The binder covers a largely helical surface of a PqqD family protein from Streptomyces, where hydrophobic side chains lie among acidic ones. The binder is a nanobody, and both chains are numbered sequentially, not by an antibody scheme.

Target: MRVLPGRGVTATVLENGELLLSKAGGDTYKFAPHTAALWIALRQHDGDPAEAANALAELWNAECVLIRAELEMWVDELRAAELCRVEG

Starting nanobody: QVQLQESGGGLVQAGGSLRLSCAASGRTFSNRLLGWFRQAPGTEREFVAAIIRSKGKPYYADSVKGRFTISIDKAKNTVYLQMNSLKPEDTAVYYCAAEILPTRPPLKTYWGQGTQVTVSS

Predicted complex (target, then binder):
């Protein structure tokens, strides 16, 4: 399973750590820094949610299973808004 | 604004089974991730199982995987924990939790009062 940016979606990490996801010719979505870290981890791990969750769990000294669940819920939200696409 | 009420705890022999229930009530029921945690005396509260309300997708701690099953009845706003093949080390107070979102800005996780599970050898 690979989570990729949606077609025509650009991502900007703001100086305050927030994430902007912008659709080409469309809406812009803003996410808090902790949520932005989910996106960054996905980008750093080739869109693999398991690897991203493992990395975040180690960084935050947190339960990997719960981070995985949160990632999957957020990916579903992004897919519904066409901000990401899922392969595999 | 969310009230959680656990039930179904009790005393059971090792190898036995129990089913915990957690009824959720409140003005707005938008719990995304619901779950169970447990705490034995002298230990930190630990994760047991969680379920994504909208998809019914379950997640388990390694220590209970294969023995416990989490499920949800959306119509009754109730989450269940079926606990099979119980061991003395499963003895703890089990807490129902809602809004379990560890990576987002501090959202308030809602906790039930807890229900005691005691597994005798």
């Amino acid at each position: 399973m690979r989570v990729l940016p949606g077609r025509g979606v650009t991502a900007t990490v703001l100086e305050n750590g927030e994430l902007l996801l912008s659709k080409a010719g469309g809406d812009t979505y803003k996410f808090a820094p902790h949520t932005a870290a989910l996106w960054i981890a996905l980008r750093q791990h080739d869109g693999d949610p398991a690897e991203a969750a493992n990395a975040l769990a180690e960084l935050w000294n947190a339960e990997c299973v719960l981070i995985r669940a949160e990632l999957e819920m957020w990916v579903d939200e992004l897919r519904a808004a066409e901000l990401c696409r899922v392969e595999g | 604004q969310v009230q959680l009420q656990e039930s179904g705890g009790g005393l059971v022999q090792a190898g036995g089974s129990l089913r915990l229930s957690c009824a959720a009530s409140g003005r707005t029921f938008s719990n995304r991730l619901l779950g169970w945690f447990r705490q034995a005396p002298g230990t930190e509260r630990e994760f047991v199982a969680a379920i994504i309300r909208s998809k019914g997708k379950p997640y388990y701690a390694d220590s209970v995987k294969g023995r416990f099953t989490i499920s949800i009845d959306k119509a009754k706003n109730t989450v269940y924990l079926q606990m099979n093949s119980l061991k003395p080390e499963d003895t703890a107070v089990y807490y129902c939790a809602a809004e379990i979102l560890p990576t987002r800005p501090p959202l308030k996780t809602y906790w039930g009062q807890g229900t005691q599970v005691t597994v005798s050898s």

Target V65, L66, A69 and M73 form a nonpolar strip bordered by E70, E72, D76 and E77, with H34 and W60 nearby. Nothing here is measured: structures and outcomes alike are computed. Each trial makes substitutions in the parent, the best design so far.

## Trial 1: I100G and P102M

In the binder's CDR3, I100 and P102 both rest against target L66. What do I100G and P102M do?

The pair is predicted to weaken binding. The model finds no reliable placement, perhaps because losing both a branched side chain and a proline loosens the loop.

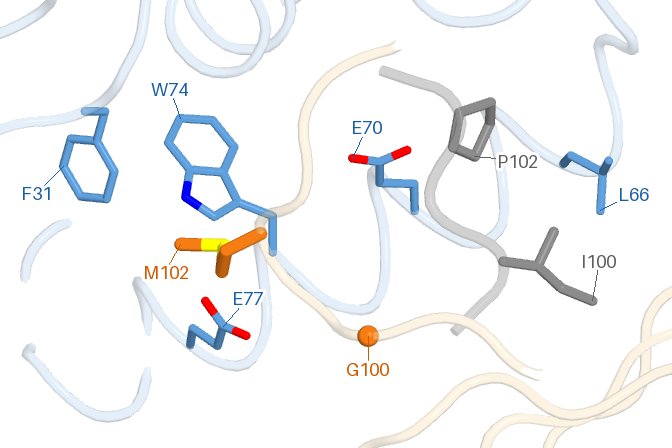
I100G and P102M overlaid on the parent's pose near target L66 and E70, with old side chains gray, new ones orange and target residues blue. In every panel, a dashed line is a polar contact in that particular model; the discussion ignores those that don't recur across predictions.

## Trial 2: R32Y and T103I

Binder R32 in CDR1 grazes target M73, while T103 in CDR3 contacts W60 and I67 and hydrogen-bonds to E70. How do R32Y and T103I fare?

This variant is expected to be a weaker binder. Its pose is uncertain, but losing a positive charge and the threonine hydroxyl could both matter on an acidic surface.

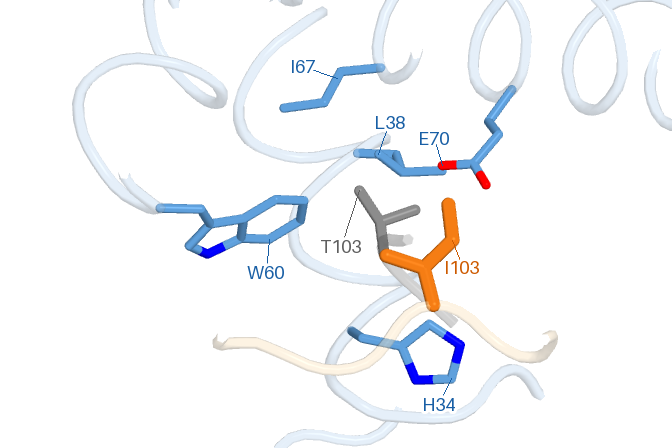
T103I beside target H34, W60, I67 and E70.

## Trial 3: L33P and Y59W

Binder L33 touches target A69 and M73; Y59 in CDR2 covers V65 and A69 and hydrogen-bonds to E72. What follows from L33P with Y59W?

Together they are predicted to be deleterious. No dependable pose emerges. Proline may distort the backbone, and tryptophan lacks the hydroxyl that reaches target E72.

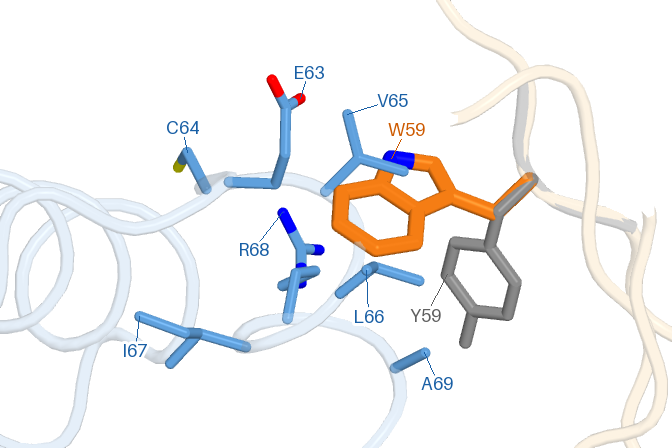
Y59W overlaid on the parent's pose near target V65, R68 and A69.

## Trial 4: L101S and L107E

Binder L101 lies against target E70, and L107 has no consistent contact. What happens with L101S and L107E?

The pair is predicted to strengthen binding, and the variant becomes the parent. S101 hydrogen-bonds to target E70, while E107 makes no lasting contact. Binder K55 gains a salt bridge to target E72, though T103 loses its I67 contact and its backbone bond to E70. A hydroxyl plausibly suits the carboxylate better than leucine does, but neither substitution is tested alone.

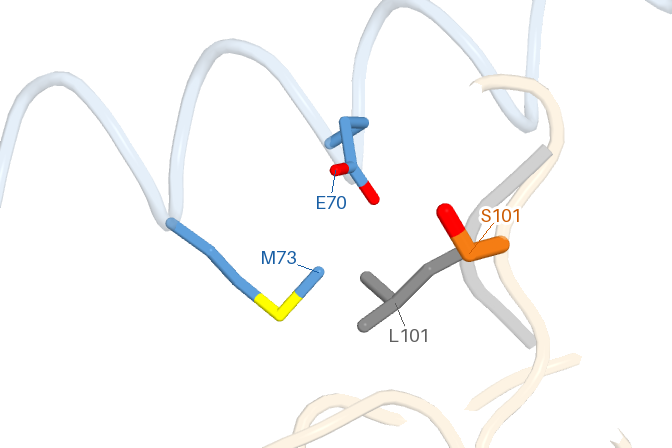
L101S beside target E70 and M73.

## Trial 5: L33V and Y59M

Binder L33 meets target A69 and M73, and Y59 spans V65, R68 and A69 while bonding to E72. How do L33V and Y59M compare?

By the model, this variant is less likely to bind. V33 reaches only target M73, and M59 finds nonpolar contacts but no bond to E72. Salt bridges from binder R32 to target E70 and from K55 to E72 also disappear, so lost polar pairing may contribute.

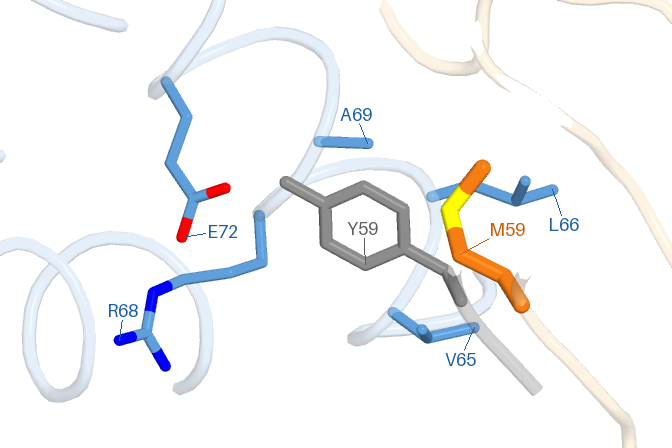
Y59M among target V65, L66, A69 and E72.

## Trial 6: A50Q and P102Y

Binder A50 brushes target L66, and P102 sits against L66, I67 and E70. What comes of A50Q with P102Y?

They are predicted to be severely damaging. The model cannot place the binder with confidence; both replacements are larger and may crowd target L66.

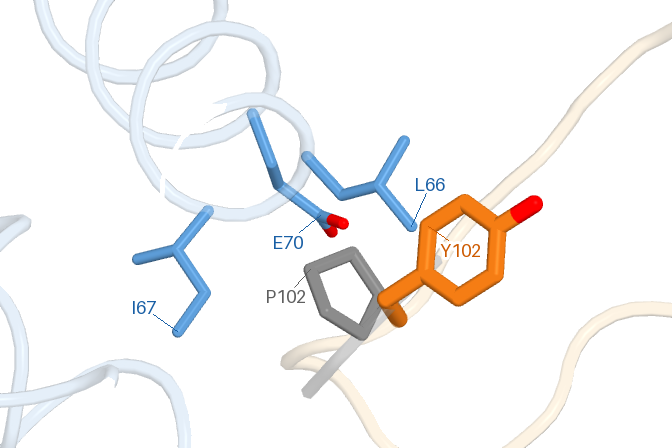
P102Y beside target L66, I67 and E70.

## Trial 7: K57R and S101R

Binder K57 forms a salt bridge with target E72, and S101 bonds to E70. What is the effect of K57R and S101R?

A weaker binder is expected. R57 keeps the bridge, but R101 finds no stable partner. That points tentatively to position 101, where a short hydrogen-bond donor may fit better than a long, charged one.

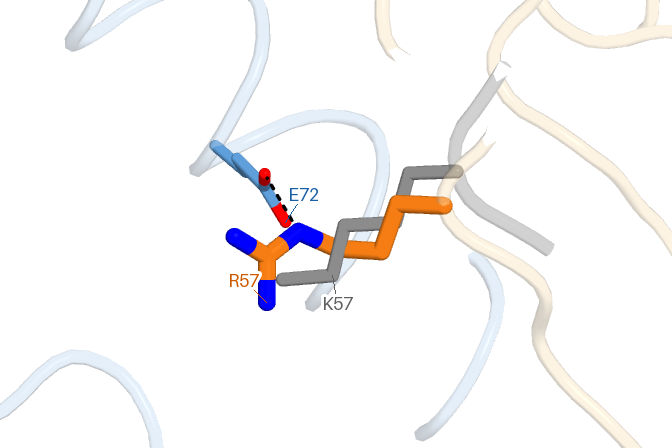
K57R beside target E72.

## Trial 8: N31E and I52Y

Binder N31 grazes target M73, and I52 in CDR2 contacts E72 and M73. How does the design respond to N31E and I52Y?

The pair is predicted to be neutral, and the parent stays. E31 remains peripheral, while Y52 touches target M73 and hydrogen-bonds to D76. That gain may be offset by binder K55 losing its bridge to target E72.

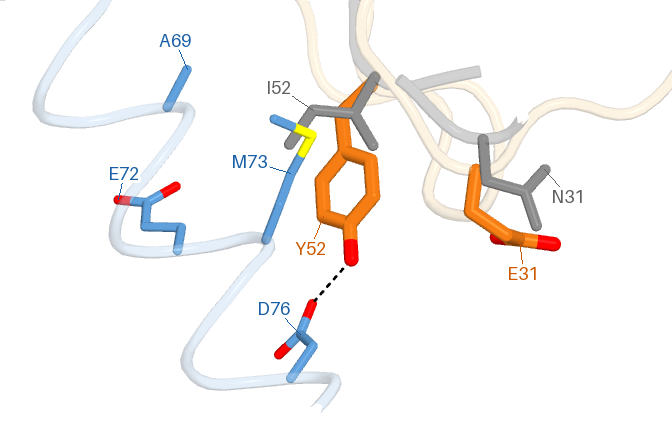
N31E and I52Y with target E72, M73 and D76.

## Trial 9: I52W and E99M

Binder I52 rests on target E72 and M73, while E99 has no regular partner. What do I52W and E99M bring?

They are predicted to be beneficial, and both are carried forward. W52 covers target A69 and M73 and hydrogen-bonds to the A69 backbone. Binder T103 regains its lost contacts, although the R32 and K55 bridges to target E70 and E72 go. M99 makes no persistent contact. The broad ring and the removal of a negative charge near an acidic target could each help.

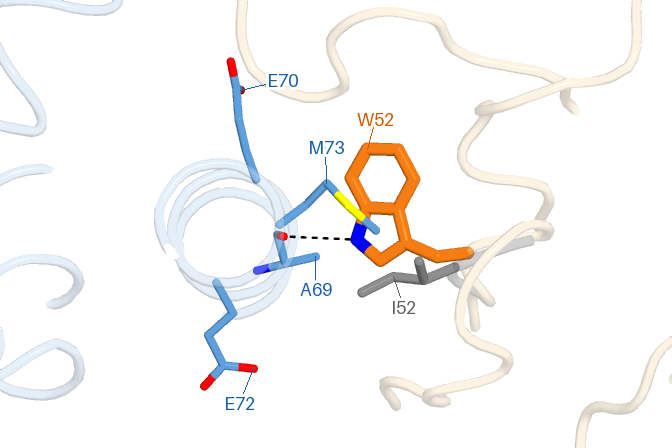
I52W beside target A69, E72 and M73.

## Trial 10: N31I and R104L

Binder N31 lightly touches target M73 and E77, and R104 lies against H34. Where do N31I and R104L lead?

The variant is much less likely to bind, by the model. Without a trustworthy pose the cause is unclear, though both substitutions put hydrophobic groups near polar target residues.

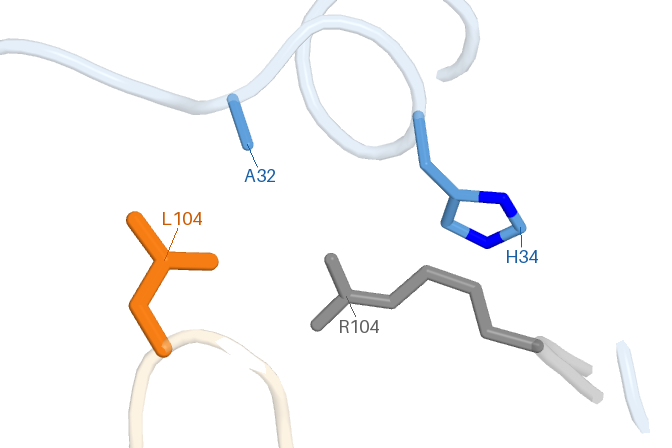
R104L overlaid on the parent's pose near target A32 and H34.

## Trial 11: K55R and Y59E

Binder K55 touches target M73; Y59 lies along V65, R68 and A69 and bonds to E72. What about K55R with Y59E?

This pair is predicted to weaken binding sharply. The placement is unresolved, but glutamate would remove the ring and could repel target E72.

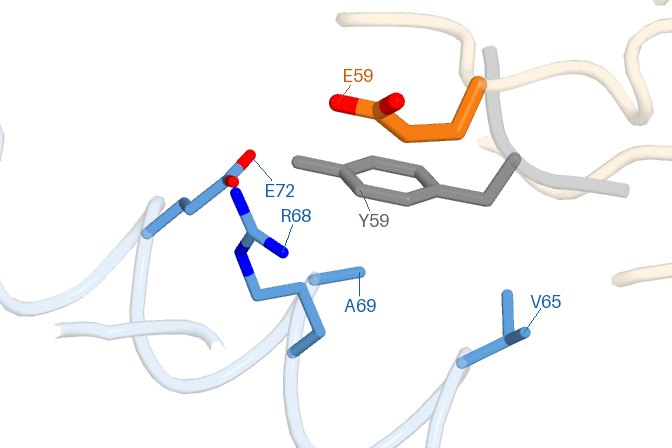
Y59E near target V65, R68, A69 and E72.

## Trial 12: W52Y and Y59L

Binder W52 covers target A69 and M73 and bonds to the A69 backbone, while Y59 bonds to E72. How do W52Y and Y59L turn out?

The result is expected to be a far weaker binder. No pose is convincing. Leucine cannot hydrogen-bond to target E72, and the smaller ring at 52 may add to the cost.

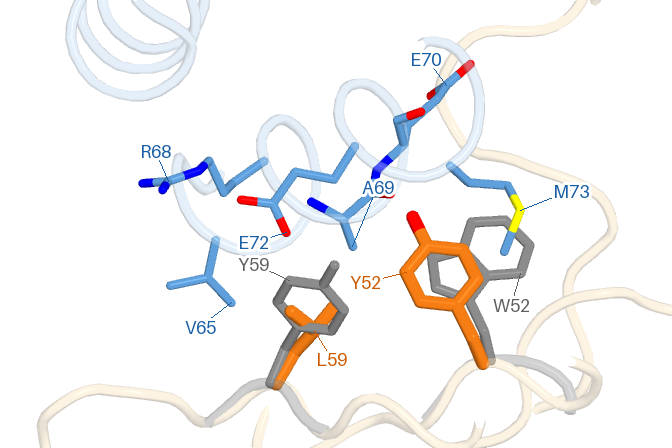
W52Y and Y59L overlaid on the parent's pose near target A69, E72 and M73.

## Trial 13: W52Y and T103F

Binder W52 sits on target A69 and M73; T103 contacts W60 and I67 and hydrogen-bonds to H34 and E70. What does W52Y do alongside T103F?

The combination is predicted to be highly deleterious. Y52 bonds to target D76, as in trial 8, but F103 holds none of threonine's contacts. Losing that small polar anchor is the likelier cause, though it is not isolated.

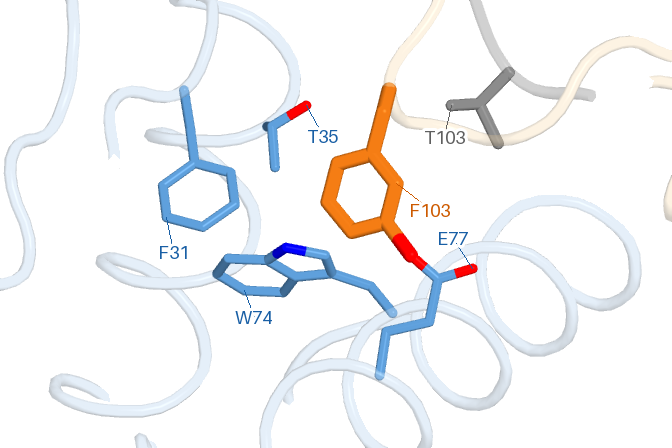
T103F near target F31, T35, W74 and E77, with the parent overlaid on the new pose.

## Trial 14: F29S

Binder F29 in CDR1 has no consistent contact with the target. What does F29S do alone?

It is predicted to be highly advantageous and joins the parent. S29 also stays off the target, but binder R32 now forms salt bridges with target E70 and E77 and leans on M73. Binder W52 gives up its hold on target A69. Removing the ring probably lets CDR1 rearrange and present its arginine to the acids.

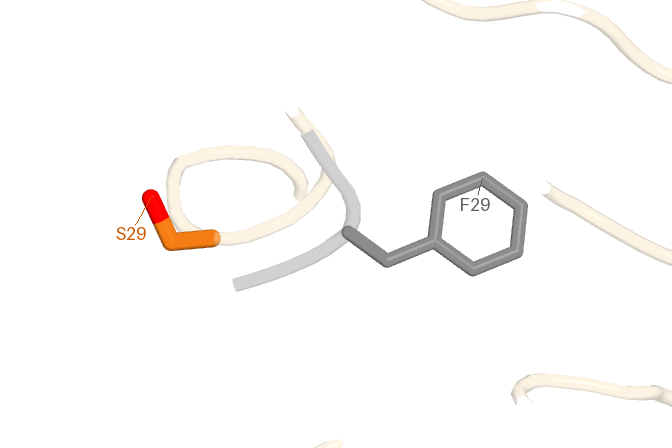
F29S, with no target residue close enough to be drawn.

## Trial 15: W52M and Y59W

Binder W52 now lies on target E72, M73 and D76, and Y59 still bonds to E72. What follows from W52M and Y59W?

The model makes this variant far less likely to bind. M52 contacts target A69, E72 and M73, and W59 lies along V65 to E72 without the hydrogen bond. Surface coverage apparently does not make up for that bond, though losing the ring at 52 may also matter.

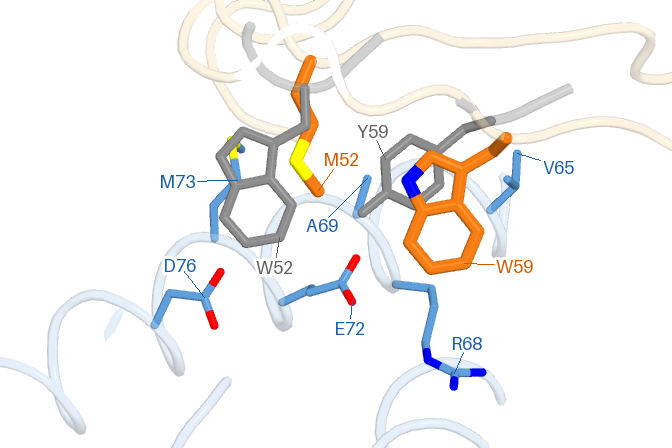
W52M and Y59W with target V65, A69, E72 and M73.

## Trial 16: Y59F and R104G

Binder Y59 covers target V65 and A69 and bonds to E72, while R104 hydrogen-bonds to H34 and T35. How do Y59F and R104G fare?

They are predicted to weaken binding greatly. F59 keeps the ring contacts but loses the bond, and G104 only skims target H34. Either polar loss could contribute.

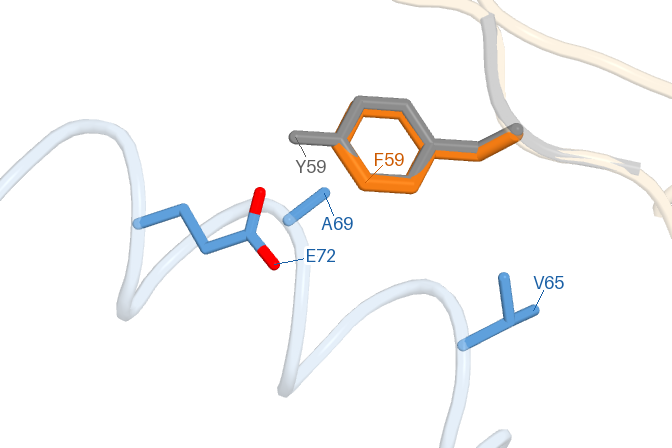
Y59F beside target V65, A69 and E72.

## Trial 17: Y59F

Binder Y59 again rests on target V65 and A69 and bonds to E72. What does Y59F do by itself?

A much weaker binder is expected, and the pose becomes uncertain. Only the hydroxyl is removed, suggesting that its bond to target E72 is central. This fits every replacement tried at 59.

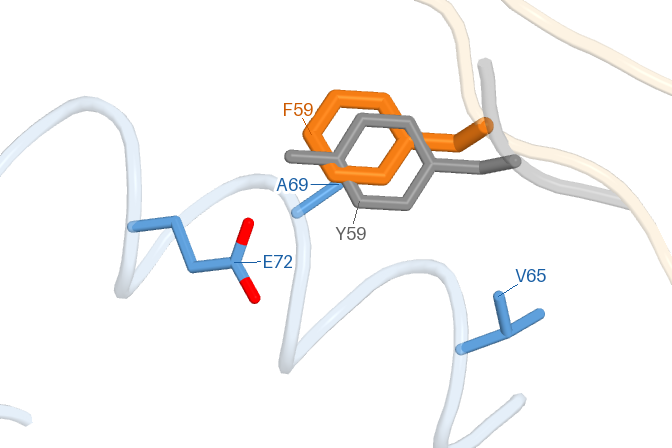
Y59F alone near target V65, A69 and E72.

## What this target wants

The best design comes from trial 14 and carries F29S, I52W, E99M, L101S and L107E. It has a confidently modelled interface and is expected to be a far stronger binder than the start.

Final nanobody: QVQLQESGGGLVQAGGSLRLSCAASGRTSSNRLLGWFRQAPGTEREFVAAIWRSKGKPYYADSVKGRFTISIDKAKNTVYLQMNSLKPEDTAVYYCAAMISPTRPPEKTYWGQGTQVTVSS

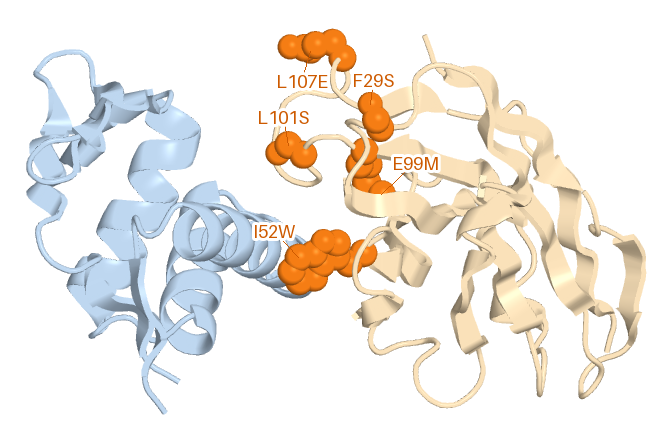
The final complex, with the target pale blue, the binder pale orange and side chains that differ from the start as orange spheres.

The predictions favor nonpolar cover for the target's central strip: binder F37, F47 and P102 on L66, and L33 and W52 on M73. Around it, they favor precise partners for the acids. Tyrosine at binder 59 is the best supported, bonding to target E72. Small hydroxyl side chains at 101 and 103 serve target E70, while basic R32, K55 and K57 pair with E70 and E77, D76, and E72, respectively. Binder R104 engages target H34 and T35, and serine at 29 appears to help indirectly by repositioning R32.

The predictions argue against losing the hydroxyl at binder 59. With less certainty, since these substitutions come in pairs, they also disfavor bulky replacements at 101 to 103, changes to L33, and removing the arginine at 104.